Researcher: The target is an anti-sigma factor antagonist from Spartinivicinus: MGQVFRVSEKHSFYLVKLHFDLDYKTSSPLMLRLNRLLADLNKDLVIDLSTVSYIDSAGLRVLLCLCKLVRGQGRQAFLMGLNSQPYGLIKLTKMAQHFHLIESVEQYYDICSALR

The starting antibody Fv is: VH: DVQLQESGPSLVKPSQTLSLTCSVTGDSKRITWWSWIRKFPGNRLEYMGYVNRRGWTFYNPSLKSRISITRDTSKNQYYLDLNSVTTEDTATYYCANGALVYWGQGTLVTVSA VL: DIVLTQSPATLSVTPGNSVSLSCRASQSVSNRFHWYQQKSHESPRLLIKFVSERVSGIPSRFSGSGSGTDFTLSINSVETEDFGMYFCQQYYGNLQTFGGGTKLEIK

Predicted starting complex, target first:
């Protein structure tokens, strides 16, 4: 039952680290909790997926919705540290163009901001 | 400092595959992703795509299945393959780091019978 | 795709005069907007990053301004080494795109 995730606020972005598979069962509760957290987003969002080994279509939809929410606030959202199965799903579904995919926060700084 | 150098053929026939190499020297360990860009006659720049350290890629949708970007970490080299070329692929091709700060000198590739 | 429209296509200027180059985006690109210079027979050089931040080594006569969709590169007192092409570029969207360029040439 515990869908434990961590949120860290940095100078230029919020870092959200997920520790569970992102699938049918976890997606709706996750979306509700993150939506409340990000209601008045004033920074970019980086979602650390490095400890997420599996994602299905429901999980992918949640990630897309988060990116749209963040874009609606004039900010950007990034998916960081994808493992092979989540990356494979994004490629198979031709969804890569909807996400900024990065490997590390250093890559975020290369794209977006000098402030750490 | 990081230095980049493009290499490959300067002339390619239509329907063939254009293949280029980017050789990287200097302190490149802090660079995590590498881009290819091209400049057409008439000065239009087009971002083609990138590859990251794990070999994962992003491609300009306009190039679809024609483009492949790969790397060889042991040689510190990055490769561009563009399949089924036409005269419209005639351009100067550049490699760069992912954020487009360090650029190679560019290599002109002409696609002609 | 986010389209960047540069104007004018060509600027003819006498050294010592000041100029402004315009770039408009088809949608907001936040501050993920940059200016490049490309002189003849050279590769592009990053001049201004994030709208207004001069890169180290770029002369202070170059400045950038704007926000959202409307951006300007200003060159105060153009020098002979400034002639060449100028491109705007954005990386707000997943696909990096460039403007069509402005050629700065001697009058």
């Amino acid at each position: 039952m515990g869908q434990v995730f961590r949120v860290s606020e940095k100078h230029s972005f919020y870092l959200v680290k997920l520790h569970f598979d992102l699938d049918y069962k976890t997606s709706s509760p996750l979306m509700l909790r993150l939506n409340r957290l990000l209601a008045d987003l004033n920074k970019d969002l980086v979602i650390d997926l490095s400890t997420v080994s599996y994602i299905d279509s429901a999980g992918l939809r949640v990630l897309l919705c988060l990116c749209k929410l963040v874009r609606g606030q004039g900010r950007q959202a990034f998916l960081m540290g994808l493992n092979s199965q989540p990356y494979g799903l994004i490629k198979l579904t031709k969804m890569a163009q909807h996400f900024h995919l990065i490997e590390s926060v250093e890559q975020y700084y290369d794209i977006c901001s000098a402030l750490r | 400092d990081v230095q980049l150098q493009e290499s490959g053929p300067s002339l390619v026939k239509p329907s063939q595959t254009l293949s280029l190499t980017c050789s990287v020297t200097g302190d490149s360990k802090r660079i995590t992703w590498w881009s290819w860009i091209r400049k057409f006659p008439g000065n239009r720049l087009e971002y083609m795509g990138y590859v990251n350290r794990r070999g994962w890629t992003f491609y300009n949708p306009s190039l679809k299945s024609r483009i492949s970007i790969t790397r060889d970490t042991s040689k510190n080299q990055y490769y561009l393959d563009l399949n089924s070329v036409t005269t419209e692929d005639t351009a100067t091709y550049y490699c760069a780091n992912g954020a487009l700060v360090y650029w190679g000198q560019g290599t002109l590739v002409t696609v002609s019978a | 795709d986010i389209v960047l429209t540069q104007s004018p296509a060509t600027l003819s200027v006498t050294p010592g005069n000041s100029v402004s180059l315009s770039c408009r985006a088809s949608q907001s690109v936040s501050n993920r907007f940059h200016w490049y210079q490309q002189k003849s027979h050279e590769s592009p050089r990053l001049l201004i990053k994030f709208v207004s931040e001069r890169v180290s080594g770029i002369p202070s006569r170059f400045s950038g301004s704007g926000s959202g969709t409307d951006f300007t590169l200003s060159i105060n007192s153009v020098e002979t080494e400034d002639f060449g092409m100028y491109f705007c570029q954005q990386y707000y969207g997943n696909l990096q795109t460039f403007g069509g360029g402005t050629k700065l040439e001697i009058k």

Where do they meet?

Modeller: Numbering each chain sequentially, the heavy chain (HC) covers the target's Leu82 to Tyr87, Leu101, Glu103 and the helix bearing Gln107 and Ile111. The light chain (LC) reaches Asp44, Arg75, Gln76, Gln97 to His100 and Ile111 to Ser113. Every structure and outcome here is computed, and none is measured.

Researcher: LC Tyr92, in CDR-L3, lies against target Gln76 and hydrogen-bonds to Arg75, Gln76 and His100. Briefly: Tyr92 to Arg and binding?

Modeller: It greatly impairs predicted binding, leaving no reliable pose. A positive charge may be unwelcome near target Arg71 and Arg75.

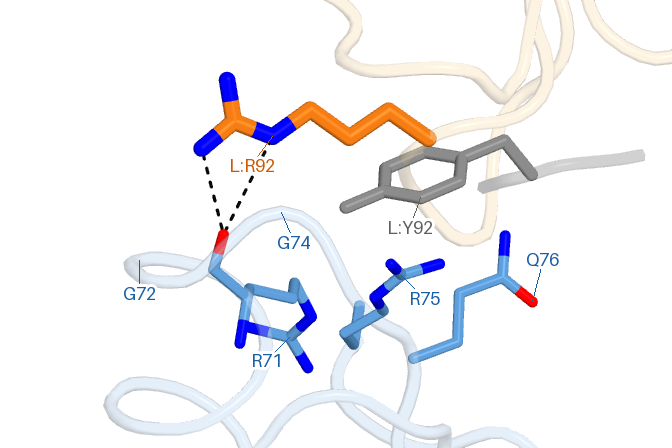
LC Tyr92 to Arg near target Arg71, Arg75 and Gln76, with the old side chain gray, the new orange and the target blue. Only one of the repeated predictions is pictured each time, with dashes for its possible hydrogen bonds; the text goes by what most predictions agree on, which may be fewer bonds.

Researcher: HC Phe58, in CDR-H2, grazes target Ala96 and Gln97. Would dropping Phe58 to His from the panel mean missing a better binder?

Modeller: No, predicted binding is about the same. Histidine makes equally faint contact, so little seems to depend on this swap.

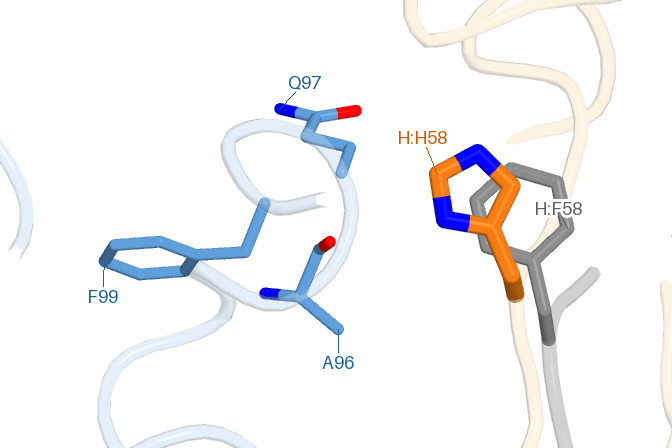
HC Phe58 to His near target Ala96 and Gln97.

Researcher: HC Thr32, in CDR-H1, just brushes target Gln107. What does Thr32 to Tyr do to the interaction?

Modeller: It tightens the modelled interaction and becomes the incumbent, our best so far. The longer side chain rests on target Glu106, probably adding contact beyond threonine's reach.

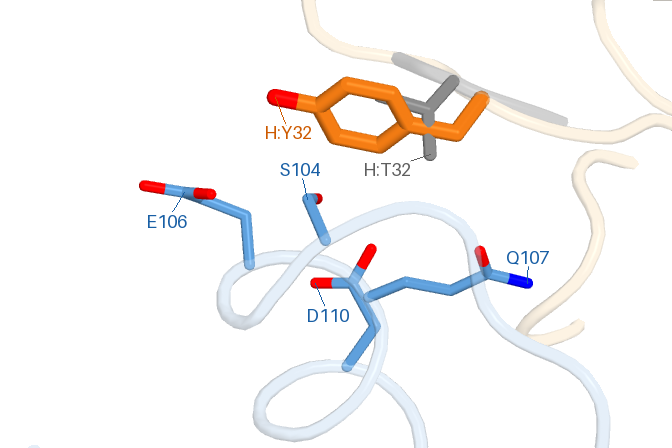
HC Thr32 to Tyr near target Glu106 and Gln107.

Researcher: LC Asn94 packs and hydrogen-bonds along target Gln97 to His100. Does Asn94 to Ser retain, exceed or fall short of the incumbent's binding?

Modeller: It retains predicted binding, and the incumbent stays. Serine keeps only the packing and backbone bond at Gln97, so asparagine's other contacts appear dispensable here.

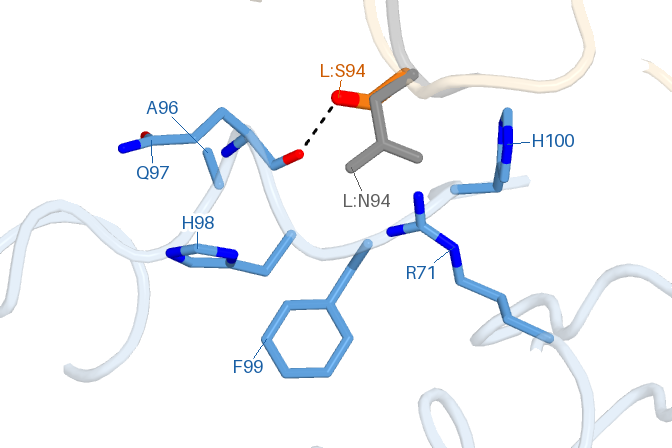
LC Asn94 to Ser near target Gln97 to His100.

Researcher: LC Tyr91 sits against target His100 and Ile111 and bonds to Gln76. Say we combine Tyr91 to His with LC Asn94 to Thr. Gain, loss or no real change?

Modeller: A predicted gain, and both carry forward. His91 stops packing on His100, while Thr94 bonds to Gln97's backbone and nestles against Gln97, Phe99 and His100. Its methyl group may help, but neither mutation is isolated.

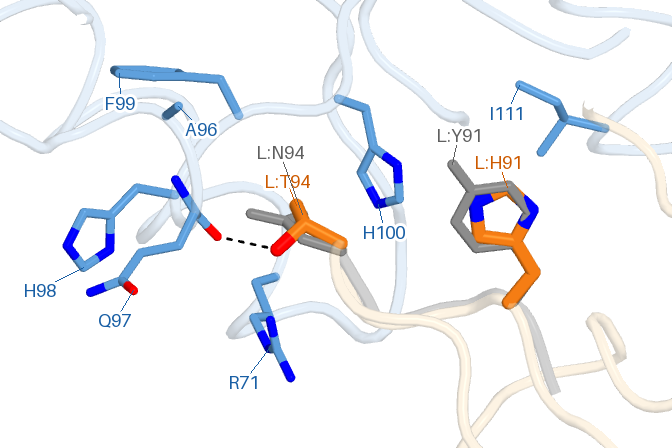
LC Tyr91 to His and Asn94 to Thr near target Gln97, Phe99, His100 and Ile111.

Researcher: HC Tyr32 contacts target Glu106 and Gln107, and HC Trp33 covers Gln107 and Ile111. Do Tyr32 to Ser and Trp33 to Phe together strengthen or weaken the complex?

Modeller: They weaken the predicted complex sharply. Ser32 hydrogen-bonds to Gln107, but the contacts with Glu106 and Ile111 vanish. Smaller side chains probably cover too little of this helix.

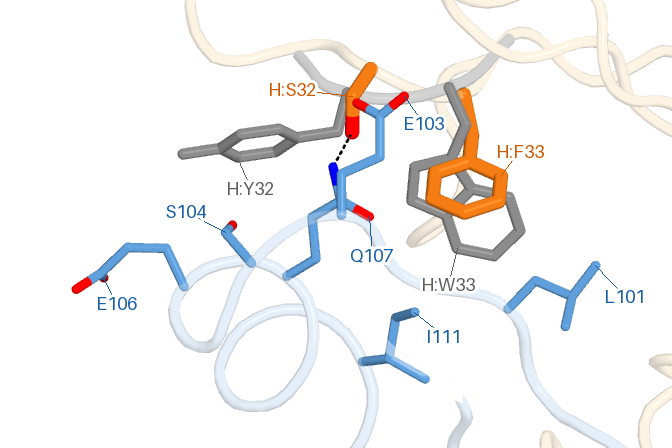
HC Tyr32 to Ser and Trp33 to Phe near target Glu106, Gln107 and Ile111.

Researcher: LC Thr94 lies against target Gln97, Phe99 and His100. Briefly: Thr94 to Ser?

Modeller: It severely impairs predicted binding. Serine bonds to the Gln97 and Phe99 backbones but packs only on Gln97. It was tolerated alongside LC Tyr91, so perhaps threonine's packing matters more when His91 leaves target His100 uncovered.

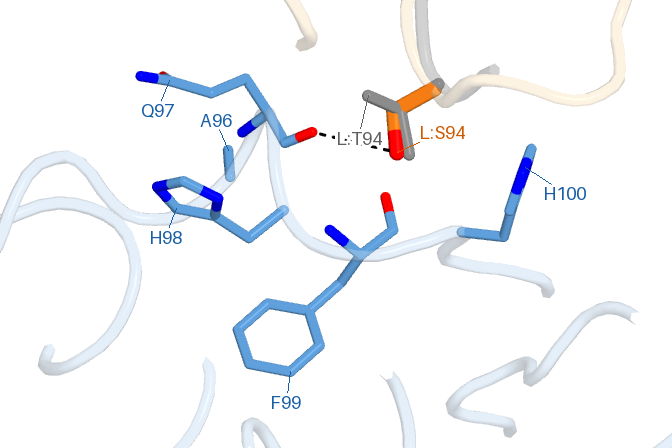
LC Thr94 to Ser near target Gln97, Phe99 and His100.

Researcher: With HC Tyr32 on target Glu106 and Gln107, and LC Thr94 on Gln97, Phe99 and His100, I'm tempted to drop Tyr32 to Gln plus Thr94 to Glu. Would I miss a better binder?

Modeller: No, drop it; predicted binding falls steeply and no dependable pose emerges. Losing the ring or crowding a charge against the target's backbone could each be responsible.

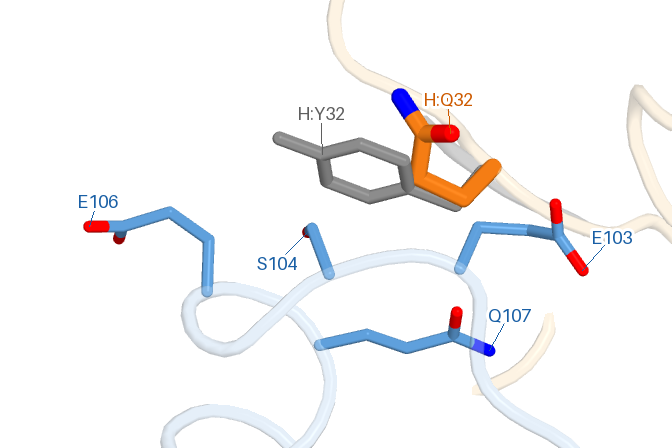
HC Tyr32 to Gln, laid onto the earlier pose, near target Glu106 and Gln107.

Researcher: LC Arg32, in CDR-L1, forms a salt bridge with target Asp44 and contacts Gln76 and Cys112. LC His91 touches Gln76 and Ile111. What do Arg32 to Leu and His91 to Tyr do together?

Modeller: They tighten the predicted interaction, giving a new incumbent. Leu32 fits against Gln76, Cys112 and Arg116, Tyr91 regains His100, and LC Asn31 bonds to Arg116. The salt bridge is evidently expendable. Removing a positive charge near Arg116 may help, though the credit cannot be divided.

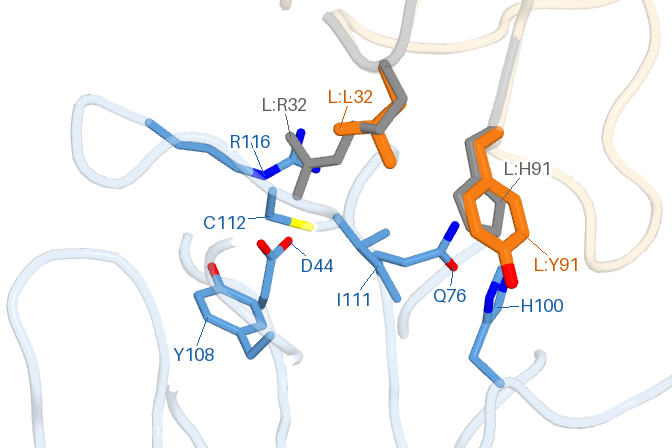
LC Arg32 to Leu and His91 to Tyr near target Asp44, His100, Cys112 and Arg116.

Researcher: LC Phe50, in CDR-L2, spans target Ile111, Cys112 and Ser113. How does Phe50 to Arg compare with the incumbent?

Modeller: It falls far short in predicted binding. Arginine pairs with target Asp44 but approaches the like-charged Arg75 and abandons the ring's packing, probably a poor trade.

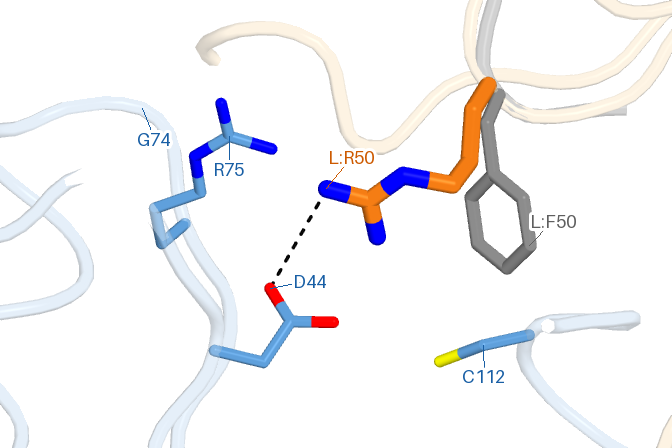
LC Phe50 to Arg, with the old binder laid onto the new pose, near target Asp44, Arg75 and Cys112.

Researcher: HC Trp33 now touches target Asp110 besides Gln107 and Ile111, while HC Tyr32 holds Glu106 and Gln107. Say we engineer Tyr32 to Ser and Trp33 to Phe into this incumbent. Gain or loss?

Modeller: A large predicted loss. Both residues reach only Gln107, again suggesting that the helix needs bulk from this pair.

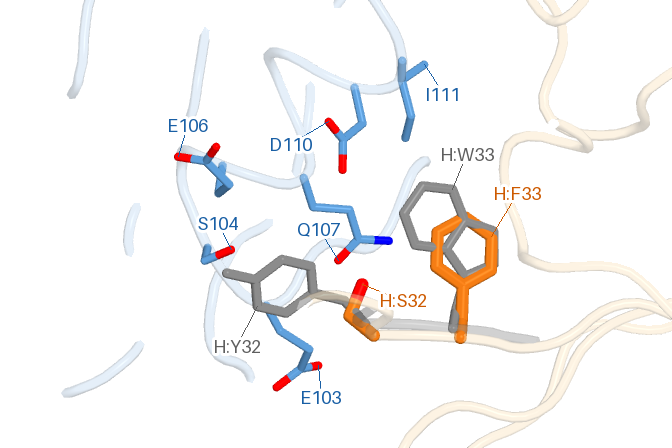
HC Tyr32 to Ser and Trp33 to Phe near target Gln107, Asp110 and Ile111.

Researcher: HC Tyr50, in CDR-H2, only skims target Leu101. Does Tyr50 to Asp strengthen or weaken the complex?

Modeller: It weakens the modelled complex greatly. The antibody adopts another pose, with Asp50 paired to target Arg36. A small charged group probably suits the leucine's surroundings poorly.

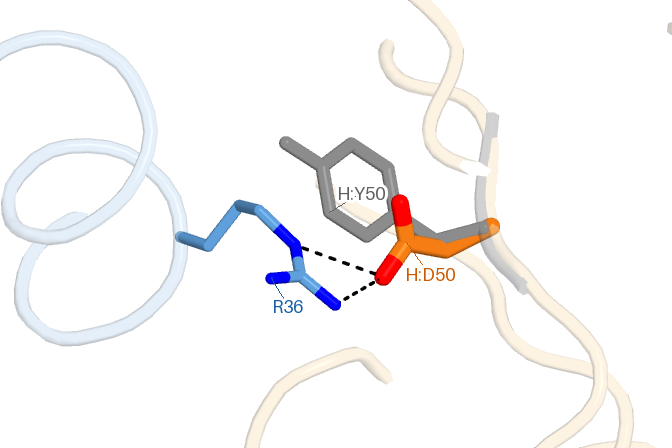
HC Tyr50 to Asp, with the old binder laid onto the new pose, near target Arg36.

Researcher: HC Asn52 hydrogen-bonds to target Glu103, and LC Tyr92 engages Arg71, Arg75, Gln76 and His100. Briefly: Asn52 to Trp with Tyr92 to His?

Modeller: They badly impair predicted binding. Trp52 lies along Leu101 to Glu103 without the hydrogen bond, while His92 keeps bonds to Gln76 and His100 but loses both arginines. Either mutation could be to blame.

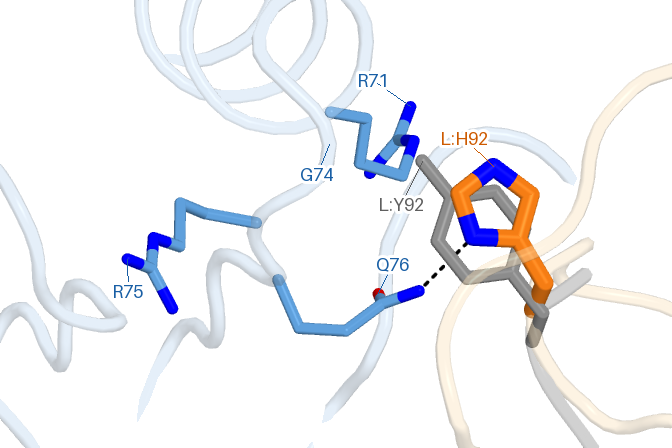
LC Tyr92 to His near target Arg71, Arg75 and Gln76.

Researcher: LC Tyr92 stacks against target Arg71 and Gln76. If I drop Tyr92 to Asn, do I miss a better binder?

Modeller: No, predicted binding plunges, with no trustworthy pose. Asparagine can hydrogen-bond but presumably lacks tyrosine's reach and broad face.

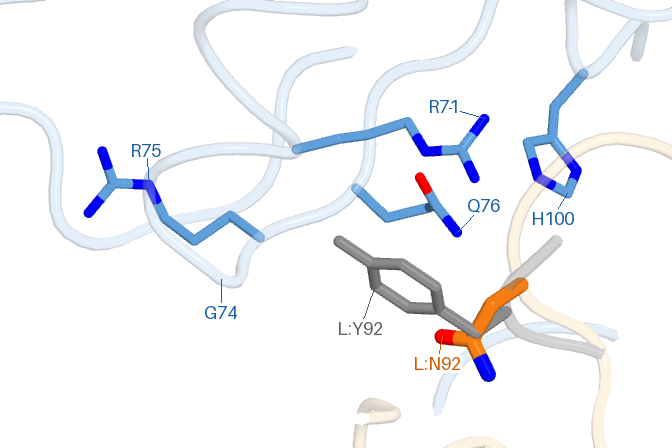
LC Tyr92 to Asn, laid onto the earlier pose, near target Arg71, Gln76 and His100.

Researcher: Take HC Tyr50, beside target Leu101, and LC Tyr92, against Arg71 and Gln76. What does Tyr50 to Gly with Tyr92 to Arg do?

Modeller: It loosens the predicted interaction drastically, and no credible pose remains. Arg92 did likewise alone, so this says little about glycine.

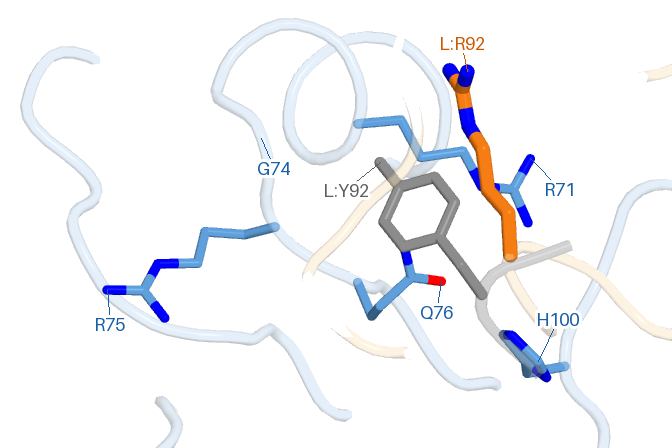
LC Tyr92 to Arg near target Arg71, Arg75 and Gln76.

Researcher: LC Phe50 covers target Ile111 to Ser113. Does Phe50 to Ile retain, exceed or fall short of the incumbent's binding?

Modeller: It is predicted to fall far short. Isoleucine touches only Cys112, and some HC hydrogen bonds disappear. Hydrophobicity alone seems insufficient without the ring's breadth.

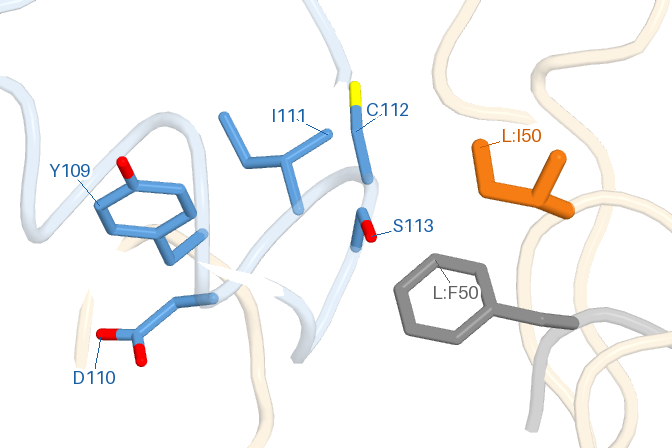
LC Phe50 to Ile near target Ile111, Cys112 and Ser113.

Researcher: HC Tyr50 makes scant contact with target Leu101. Say we engineer Tyr50 to Trp. Gain, loss or no real change?

Modeller: A predicted gain, and this design becomes the incumbent. Tryptophan settles against Leu101, probably because its larger ring closes a gap. HC Thr57 also gains a backbone bond to target Lys91, and HC Ala99 meets Asp110.

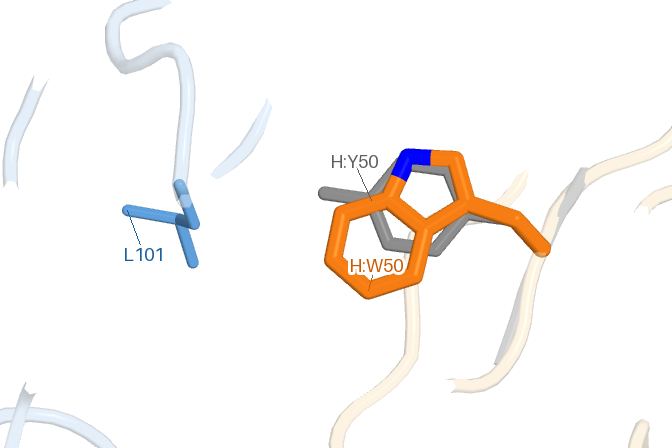
HC Tyr50 to Trp near target Leu101.

Researcher: HC Phe58 now rests on target Gln97, and LC Tyr92 rests on Gln76, its backbone bonding to Gln76 and His100. Do Phe58 to Tyr and Tyr92 to Glu strengthen or weaken the complex?

Modeller: They weaken it considerably in the prediction. Tyr58 keeps its contact, while Glu92 bonds to Gln76 and His100 but no longer packs on Gln76. I suspect the lost ring, though the mutations aren't separated.

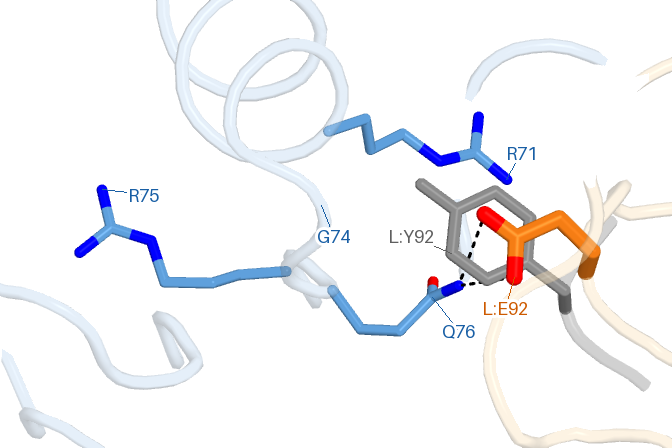
LC Tyr92 to Glu near target Arg71, Arg75 and Gln76.

Researcher: Which design is best overall?

Modeller: The one with HC Thr32 to Tyr and Tyr50 to Trp, plus LC Arg32 to Leu and Asn94 to Thr. Its interface is confidently modelled, and it is predicted to bind far better than the start: VH: DVQLQESGPSLVKPSQTLSLTCSVTGDSKRIYWWSWIRKFPGNRLEYMGWVNRRGWTFYNPSLKSRISITRDTSKNQYYLDLNSVTTEDTATYYCANGALVYWGQGTLVTVSA VL: DIVLTQSPATLSVTPGNSVSLSCRASQSVSNLFHWYQQKSHESPRLLIKFVSERVSGIPSRFSGSGSGTDFTLSINSVETEDFGMYFCQQYYGTLQTFGGGTKLEIK

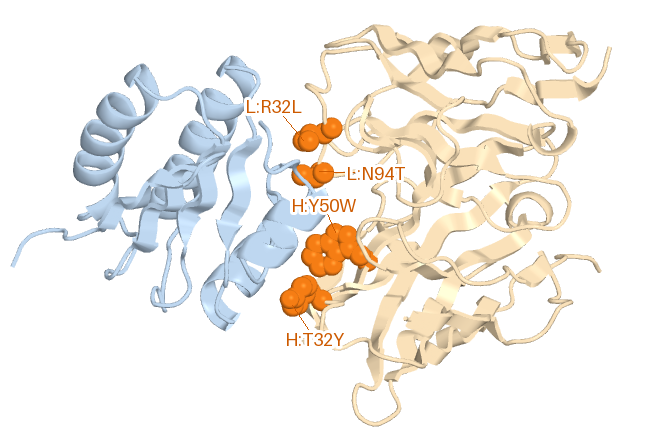
The final complex, with the target pale blue, the binder pale orange and changed side chains as orange spheres.

Researcher: So what does this target want?

Modeller: The predictions favor broad aromatic side chains: HC Tyr32 and Trp33 along the target's Glu106 to Ile111 helix, HC Trp50 on Leu101, LC Phe50 over Ile111 to Ser113, and LC Tyr92 against Gln76. They also favor LC Leu32 with Tyr91, and a compact LC Thr94 that both packs and bonds to the target's backbone. HC Arg54's salt bridge to Glu103 and HC Trp56's contact with Tyr87 appear in both the starting and final designs, but neither residue was varied.

Avoid shrinking HC 32 and 33 together, replacing LC Phe50 or Tyr92, or putting a charge at HC 50. In these models, a new salt bridge does not make up for lost aromatic packing.